Design review of a minibinder against a MarR family transcriptional regulator

Target, a MarR family transcriptional regulator from Alphaproteobacteria (possibly one domain of it): MTGPANPAGVPSSSADDAGGAGPDAILRNNIGYDMKRAFNAIQADVNATLQPFGLRMLTYSVLAVIRDNNGLRQSRLAEILLIERPNLVLILDELEGLDLVTRTRAPDDRRAYELTVTLKGRRLCDRAFRAVAEHDNRMARGLGAEERAALHKALRLIESNGRSPDDSGNSGREIPRP

Starting minibinder, 74 residues: MKLTKKEKKERKKIIEKFLDFAFRQYYRAVLKLSAAEAAQENGEADNTEEIKKLKEAIEFLDDAIDFLMELVEE

Predicted starting complex, target first:
Amino acid sequence: MTGPANPAGVPSSSADDAGGAGPDAILRNNIGYDMKRAFNAIQADVNATLQPFGLRMLTYSVLAVIRDNNGLRQSRLAEILLIERPNLVLILDELEGLDLVTRTRAPDDRRAYELTVTLKGRRLCDRAFRAVAEHDNRMARGLGAEERAALHKALRLIESNGRSPDDSGNSGREIPRP
Amino acid sequence: MKLTKKEKKERKKIIEKFLDFAFRQYYRAVLKLSAAEAAQENGEADNTEEIKKLKEAIEFLDDAIDFLMELVEE
């Protein structure tokens, strides 16, 4: 004979004491849930950090990749950042309207656009880079150098495990090695 | 006396070389500062003197970059 469910309570156990108590404790056993919660905090902080520069996480990312890859093709940028092309076009329009990037036709292919950072864009990106470095230290406070290195490695492995096995062996792309 | 168009182009090219160098040193200094600050905050090292020197270098590079950008604009 079973009694009515207790929808108001989430039982706590001694195992949960070590891993974080609370109403979502069962979800805290999942790496993906913890990553989503951590990313939400990182995203909120980085967008607040970038707001004085007139940037947000995605527009800064686009600007930084263009700065570091002068002459980069627009289609290649979409691949690098995993951005859908219509969204990338809107971001590039925004950055170009702020005089932070320029688009020019490729000299060897009139159908292609090459992306360059303006001097204004490079200077803004410098200052934003410093602010983002401070943001990163703030969010990673309490993690020593070995823990940060291990975290980077773990996140890269999880990302790799999410790729299709058919993709890993046959793209012709080379994975950079340390 | 005003510079010729050719002389302005050559002057701009030289200034842009110095700007490029200053930008690269700025990035290097910021990365070093970030690492030194993180290690100190976590009790892994006493980097007080290194942090001071890096902040001074970044302030100098900020000023140098701003000056060179004004100079390239005429």

The site was an arginine-rich helical face of the target, running from Leu119 through Arg122, Arg123, Asp126, Arg127, Phe129 and Arg130 to Asn137, together with the loop beyond it. Arginine offers a partner two things: a charged tip for salt bridges, and a hydrocarbon stem for nonpolar packing. All structures and binding effects described here came from computation, not measurement.

The starting binder met this face with two helices. On the first, Leu19, Phe23 and Tyr26 covered the target from Leu119 to Asp126, while Tyr27, Val30 and Leu31 gathered around target Phe129. On the second, Ile58 lay against target Arg130, and Ile65 and Met69 against target Arg123. Binder Asp20, Asp62 and Asp66 formed salt bridges with the arginines. Each variant was compared with the reference, meaning the best design up to that point.

1. With p.Glu10Ala in place, the binder was predicted to bind the target about as well as before. Position 10, early in the first helix, made no consistent contact with the target as either glutamate or alanine, which probably explained why removing the charge mattered so little. The starting design remained the reference.

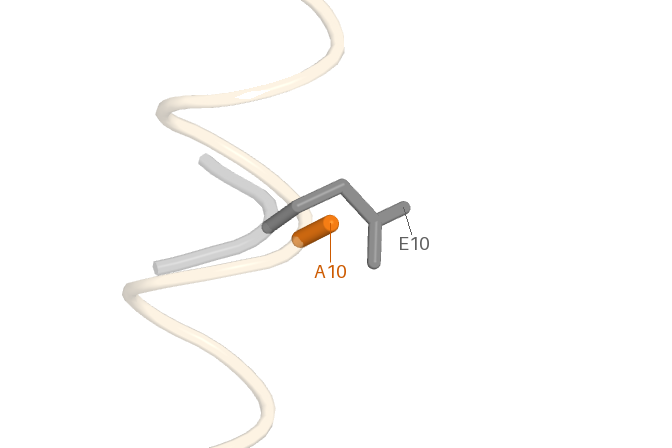
The p.Glu10Ala mutation, with the old side chain gray and the new one orange; target residues, blue in the close-ups, were too distant to be drawn here. Throughout, dashed lines are the polar contacts of just the one model drawn; the text follows the consensus of the predictions, so the two can differ.

2. Introducing p.Val30Asp lowered predicted binding sharply. In the reference, this first-helix valine rested against target Phe129 and Arg130; with aspartate, the binder could not be placed reliably on the target. A likely cause was the cost of stripping water from a carboxylate beside an aromatic ring, which the nearby arginine apparently did not repay. Val30 was kept.

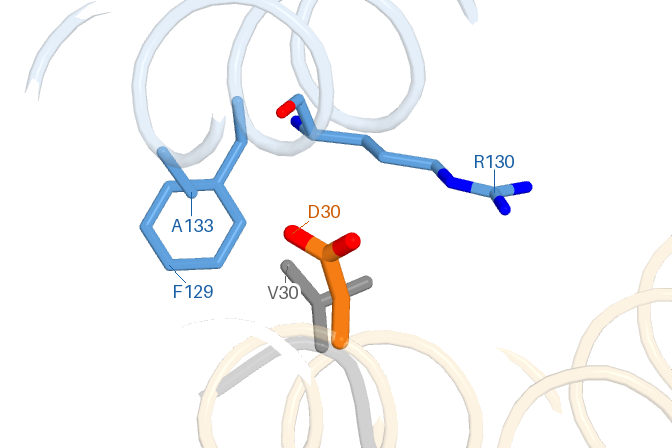
The p.Val30Asp variant laid onto the reference pose, with target Phe129, Arg130 and Ala133.

3. The computed binding verdict on p.Ile58Leu was an improvement. This second-helix position lay against target Arg130 both before and after, so the contacts alone did not explain the gain. Leucine branches farther from the backbone and generally suits a helix better than isoleucine, so it may have steadied the helix or fitted the arginine more comfortably. This variant became the reference.

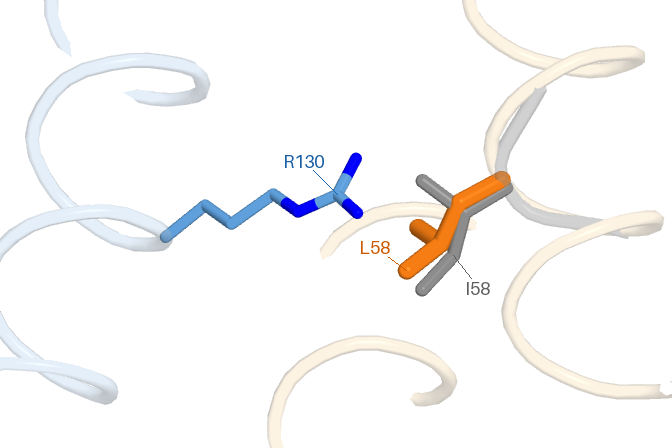
The p.Ile58Leu mutation beside target Arg130.

4. With p.Val72His added, the binder was expected to bind better. Near the end of the second helix, valine had only grazed target Leu119, whereas histidine settled against it. Binder Phe23 lost its own contact with that leucine. The longer reach and flat ring of histidine plausibly covered this edge of the site more effectively, and His72 was carried forward alongside Leu58.

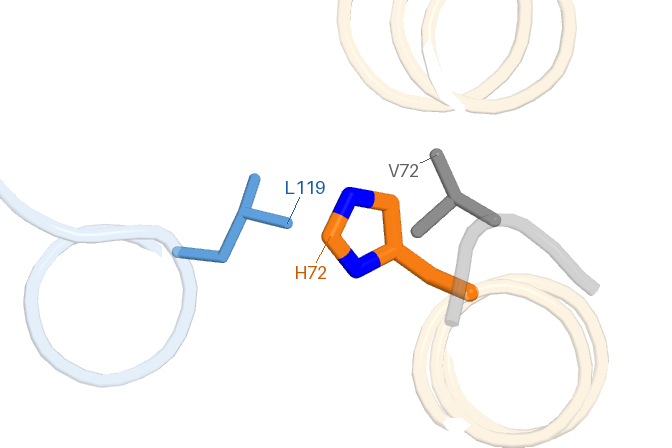
The p.Val72His mutation beside target Leu119.

5. Introducing p.Phe23Ile greatly weakened modelled binding. The first-helix phenylalanine had spanned target Arg122 and Arg123, but isoleucine kept only Arg122. Elsewhere, binder Glu73 gained a contact with target Leu119 as binder Leu19 lost one, and binder Glu44 lost its packing against target Gly144 and its hydrogen bond to the Ala145 backbone. Hydrophobicity alone seemed insufficient where a broad aromatic face had lain across the arginines. Phe23 stayed.

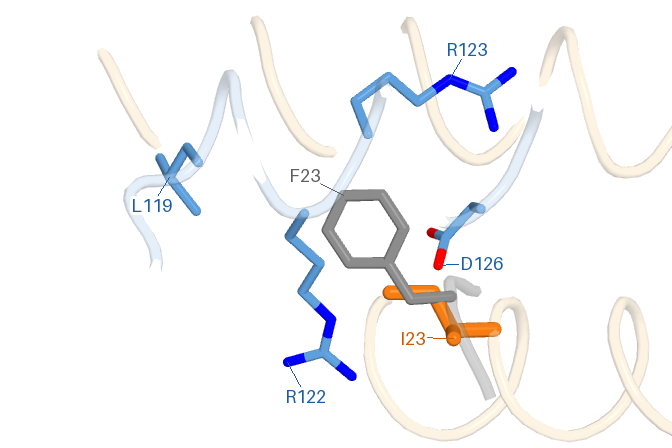
The p.Phe23Ile mutation with target Leu119, Arg122, Arg123 and Asp126.

6. For p.Tyr27Arg, the verdict was better predicted binding. Tyrosine, on the first helix, had leaned on target Phe129. Arginine preserved that contact, extended to target Arg67 and Asp126, and formed a salt bridge with target Asp68. The added packing and charge pairing appeared to outweigh the nearness of the positive Arg67. Arg27 joined Leu58 and His72 in the reference.

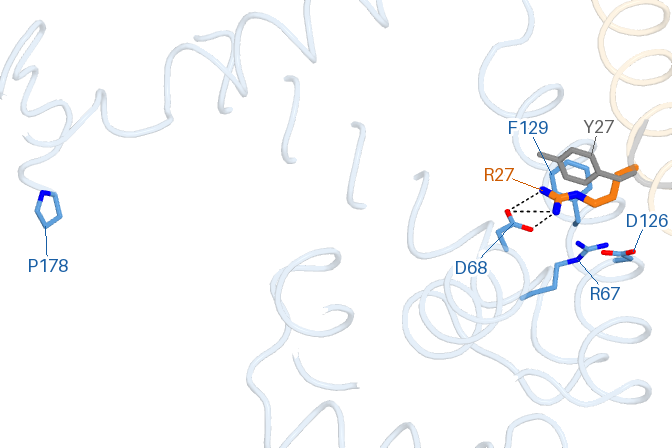
The p.Tyr27Arg mutation with target Arg67, Asp68, Asp126, Phe129 and Pro178.

7. With p.Glu41Ile in place, predicted binding was about the same. In the reference, this glutamate near the end of the first helix both rested against Arg141 in the target loop and formed a salt bridge with it. Isoleucine retained the packing without the charge, suggesting that the bridge contributed little on balance. The mutation was not adopted.

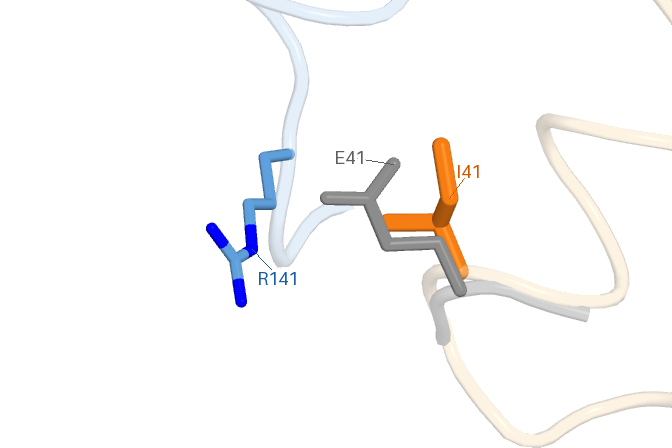
The p.Glu41Ile mutation beside target Arg141.

8. Introducing p.Glu41Asp left computed binding essentially intact. The shorter acid gave up both the packing and the salt bridge with target Arg141 and found no lasting replacement. Together with the isoleucine result, this implied that neither interaction carried much weight, as is common for charge pairs exposed to water. The reference kept Glu41.

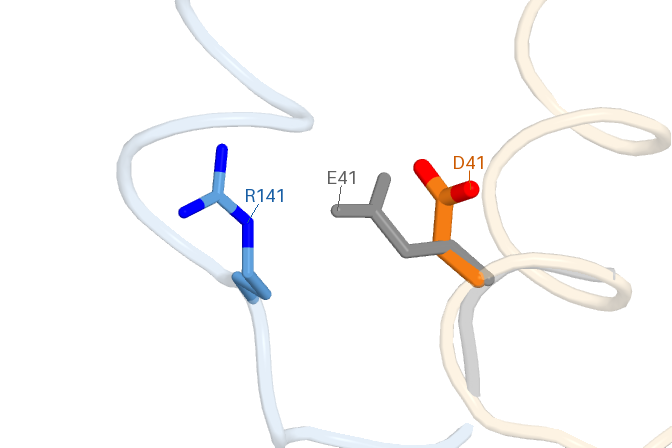
The p.Glu41Asp mutation beside target Arg141.

9. The verdict on p.Phe23Asp was a large loss of predicted binding. Aspartate exchanged the ring's packing across target Arg122 and Arg123 for salt bridges with target Arg67 and Arg122, and it came close to the like charge of target Asp126. Lost packing, perhaps compounded by repulsion, seemed to cost more than the bridges returned, even on so basic a surface. The reference was unchanged.

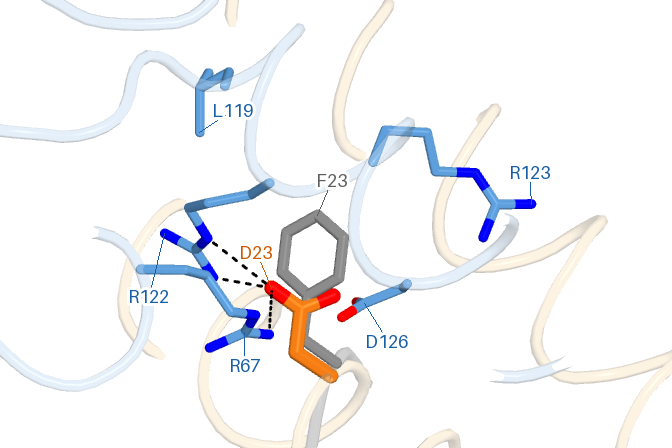
The p.Phe23Asp mutation with target Arg67, Leu119, Arg122, Arg123 and Asp126.

10. Carrying p.His72Tyr, the binder was expected to bind about as well as the reference. Tyrosine sat against target Leu119 as histidine had, and binder Phe23 regained its contact with that leucine without evident benefit. Position 72 appeared to need enough reach to meet Leu119, which either ring supplied. His72 was retained.

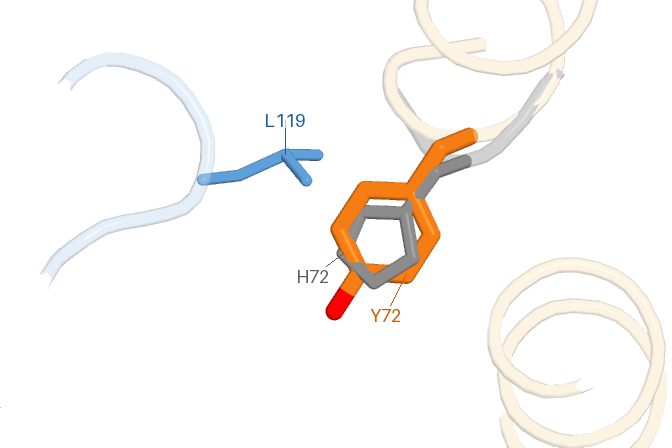
The p.His72Tyr mutation beside target Leu119.

11. Introducing p.Phe23Asn reduced predicted binding severely. Where phenylalanine had covered target Arg122 and Arg123, asparagine merely brushed Arg122 and Asp126. Because this neutral side chain also fared badly, charge repulsion was unlikely to be the whole explanation for the aspartate result, and the missing ring was the common factor. Phe23 remained.

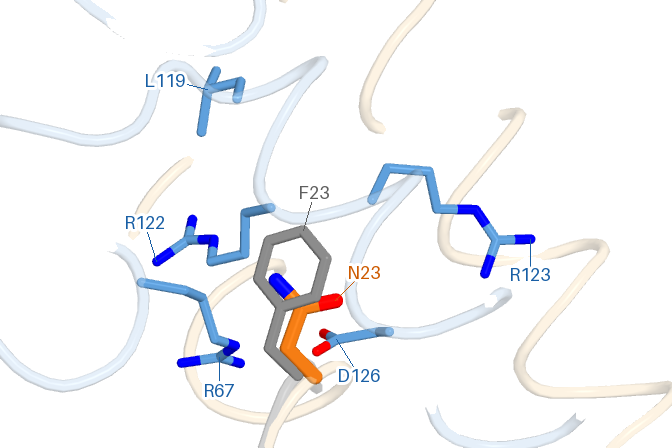
The p.Phe23Asn mutation with target Arg67, Leu119, Arg122, Arg123 and Asp126.

12. For p.Met69Arg, the computed verdict was far weaker binding. The second-helix methionine had nestled against target Leu119 and Arg123. The variant yielded no trustworthy bound arrangement, so its contacts could not be read. A positive charge in this packed position, near target Lys120 and Arg123, was presumably both repelled and poorly solvated. Met69 was kept.

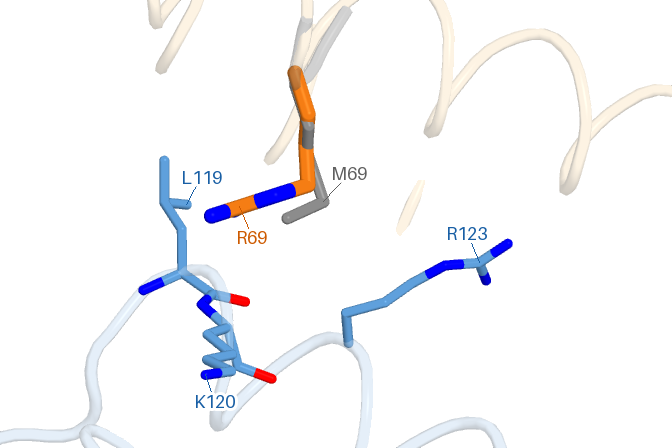
The p.Met69Arg variant laid onto the reference pose, with target Leu119, Lys120 and Arg123.

13. With p.Phe23Ala in place, the binder was predicted to bind worse. Alanine lost the packing against target Arg122 and Arg123 and made only glancing contact with target Arg67 and Asp126. The decline was clear but milder than with isoleucine, aspartate or asparagine. The contacts did not explain that order, though a small side chain may have avoided the extra cost of an ill-fitting or polar group. The mutation was dropped.

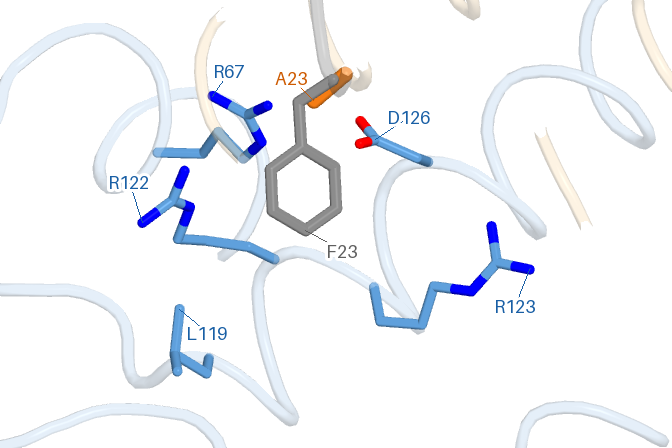
The p.Phe23Ala mutation with target Arg67, Leu119, Arg122, Arg123 and Asp126.

14. Introducing p.Glu37Ala left modelled binding roughly where it was. Both glutamate and alanine at this first-helix position only skimmed target Asn137, so there was probably little interaction to lose. The reference retained Glu37.

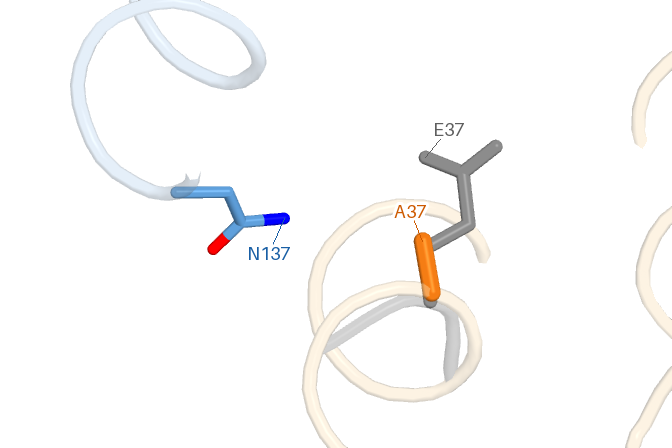
The p.Glu37Ala mutation beside target Asn137.

15. The verdict on p.Tyr26Glu was weaker predicted binding. The first-helix tyrosine had lain against target Asp126 and Arg130. Glutamate instead formed a salt bridge with target Arg123 while placing its charge near Asp126, and binder Arg27 also lost its packing against that aspartate. As at position 23, a new salt bridge apparently failed to offset a lost ring and a neighbouring like charge. Tyr26 stayed.

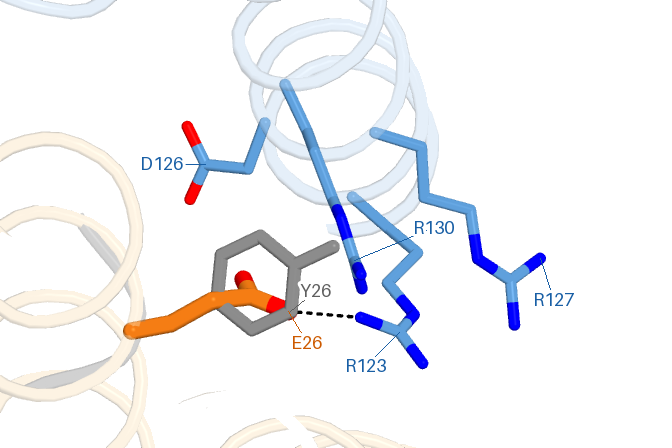
The p.Tyr26Glu mutation with target Arg123, Asp126, Arg127 and Arg130.

The best design overall combined p.Ile58Leu, p.Val72His and p.Tyr27Arg. It was predicted to bind far better than the starting design, and its interface was modelled with confidence.

Final sequence: MKLTKKEKKERKKIIEKFLDFAFRQYRRAVLKLSAAEAAQENGEADNTEEIKKLKEALEFLDDAIDFLMELHEE

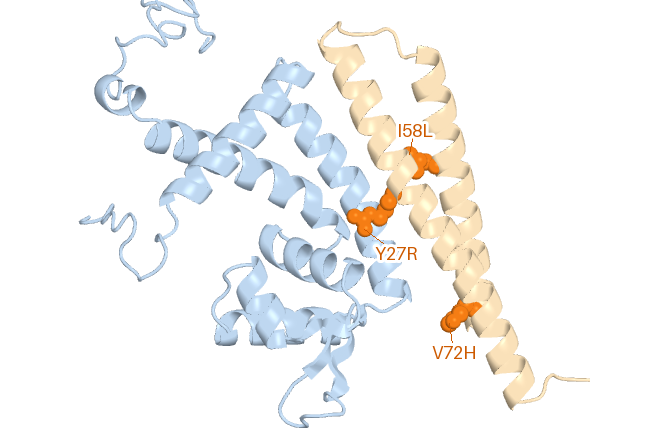
The whole final complex, with the target pale blue, the binder pale orange, and the mutated side chains Arg27, Leu58 and His72 as orange spheres.

Taken together, the predictions favored a binder that laid aromatic and nonpolar side chains across the target's arginines, Leu119 and Phe129. The most sensitive binder positions tested were Phe23, whose ring no replacement matched, and the nonpolar Val30 and Met69, followed by the aromatic Tyr26. The last three were each tested only against a charged residue, so other uncharged options remained open. The predicted gains came from leucine at 58 against target Arg130, a ring at 72 that reached target Leu119 (histidine and tyrosine served about equally), and arginine at 27 that paired with target Asp68 while staying against Phe129.

Binder positions 10, 37 and 41 tolerated the mutations tried. The salt bridges from binder Asp20, Asp62 and Asp66 and the hydrogen bonds from binder Ser34, Asn42 and Glu44 appeared in both the starting and final models, but their worth went untested. The predictions disfavored removing the ring at 23, placing a positive charge at 69, and putting acids at 23, 26 or 30. Despite the target's many arginines, the models favored a salt bridge added to existing packing over one gained at its expense.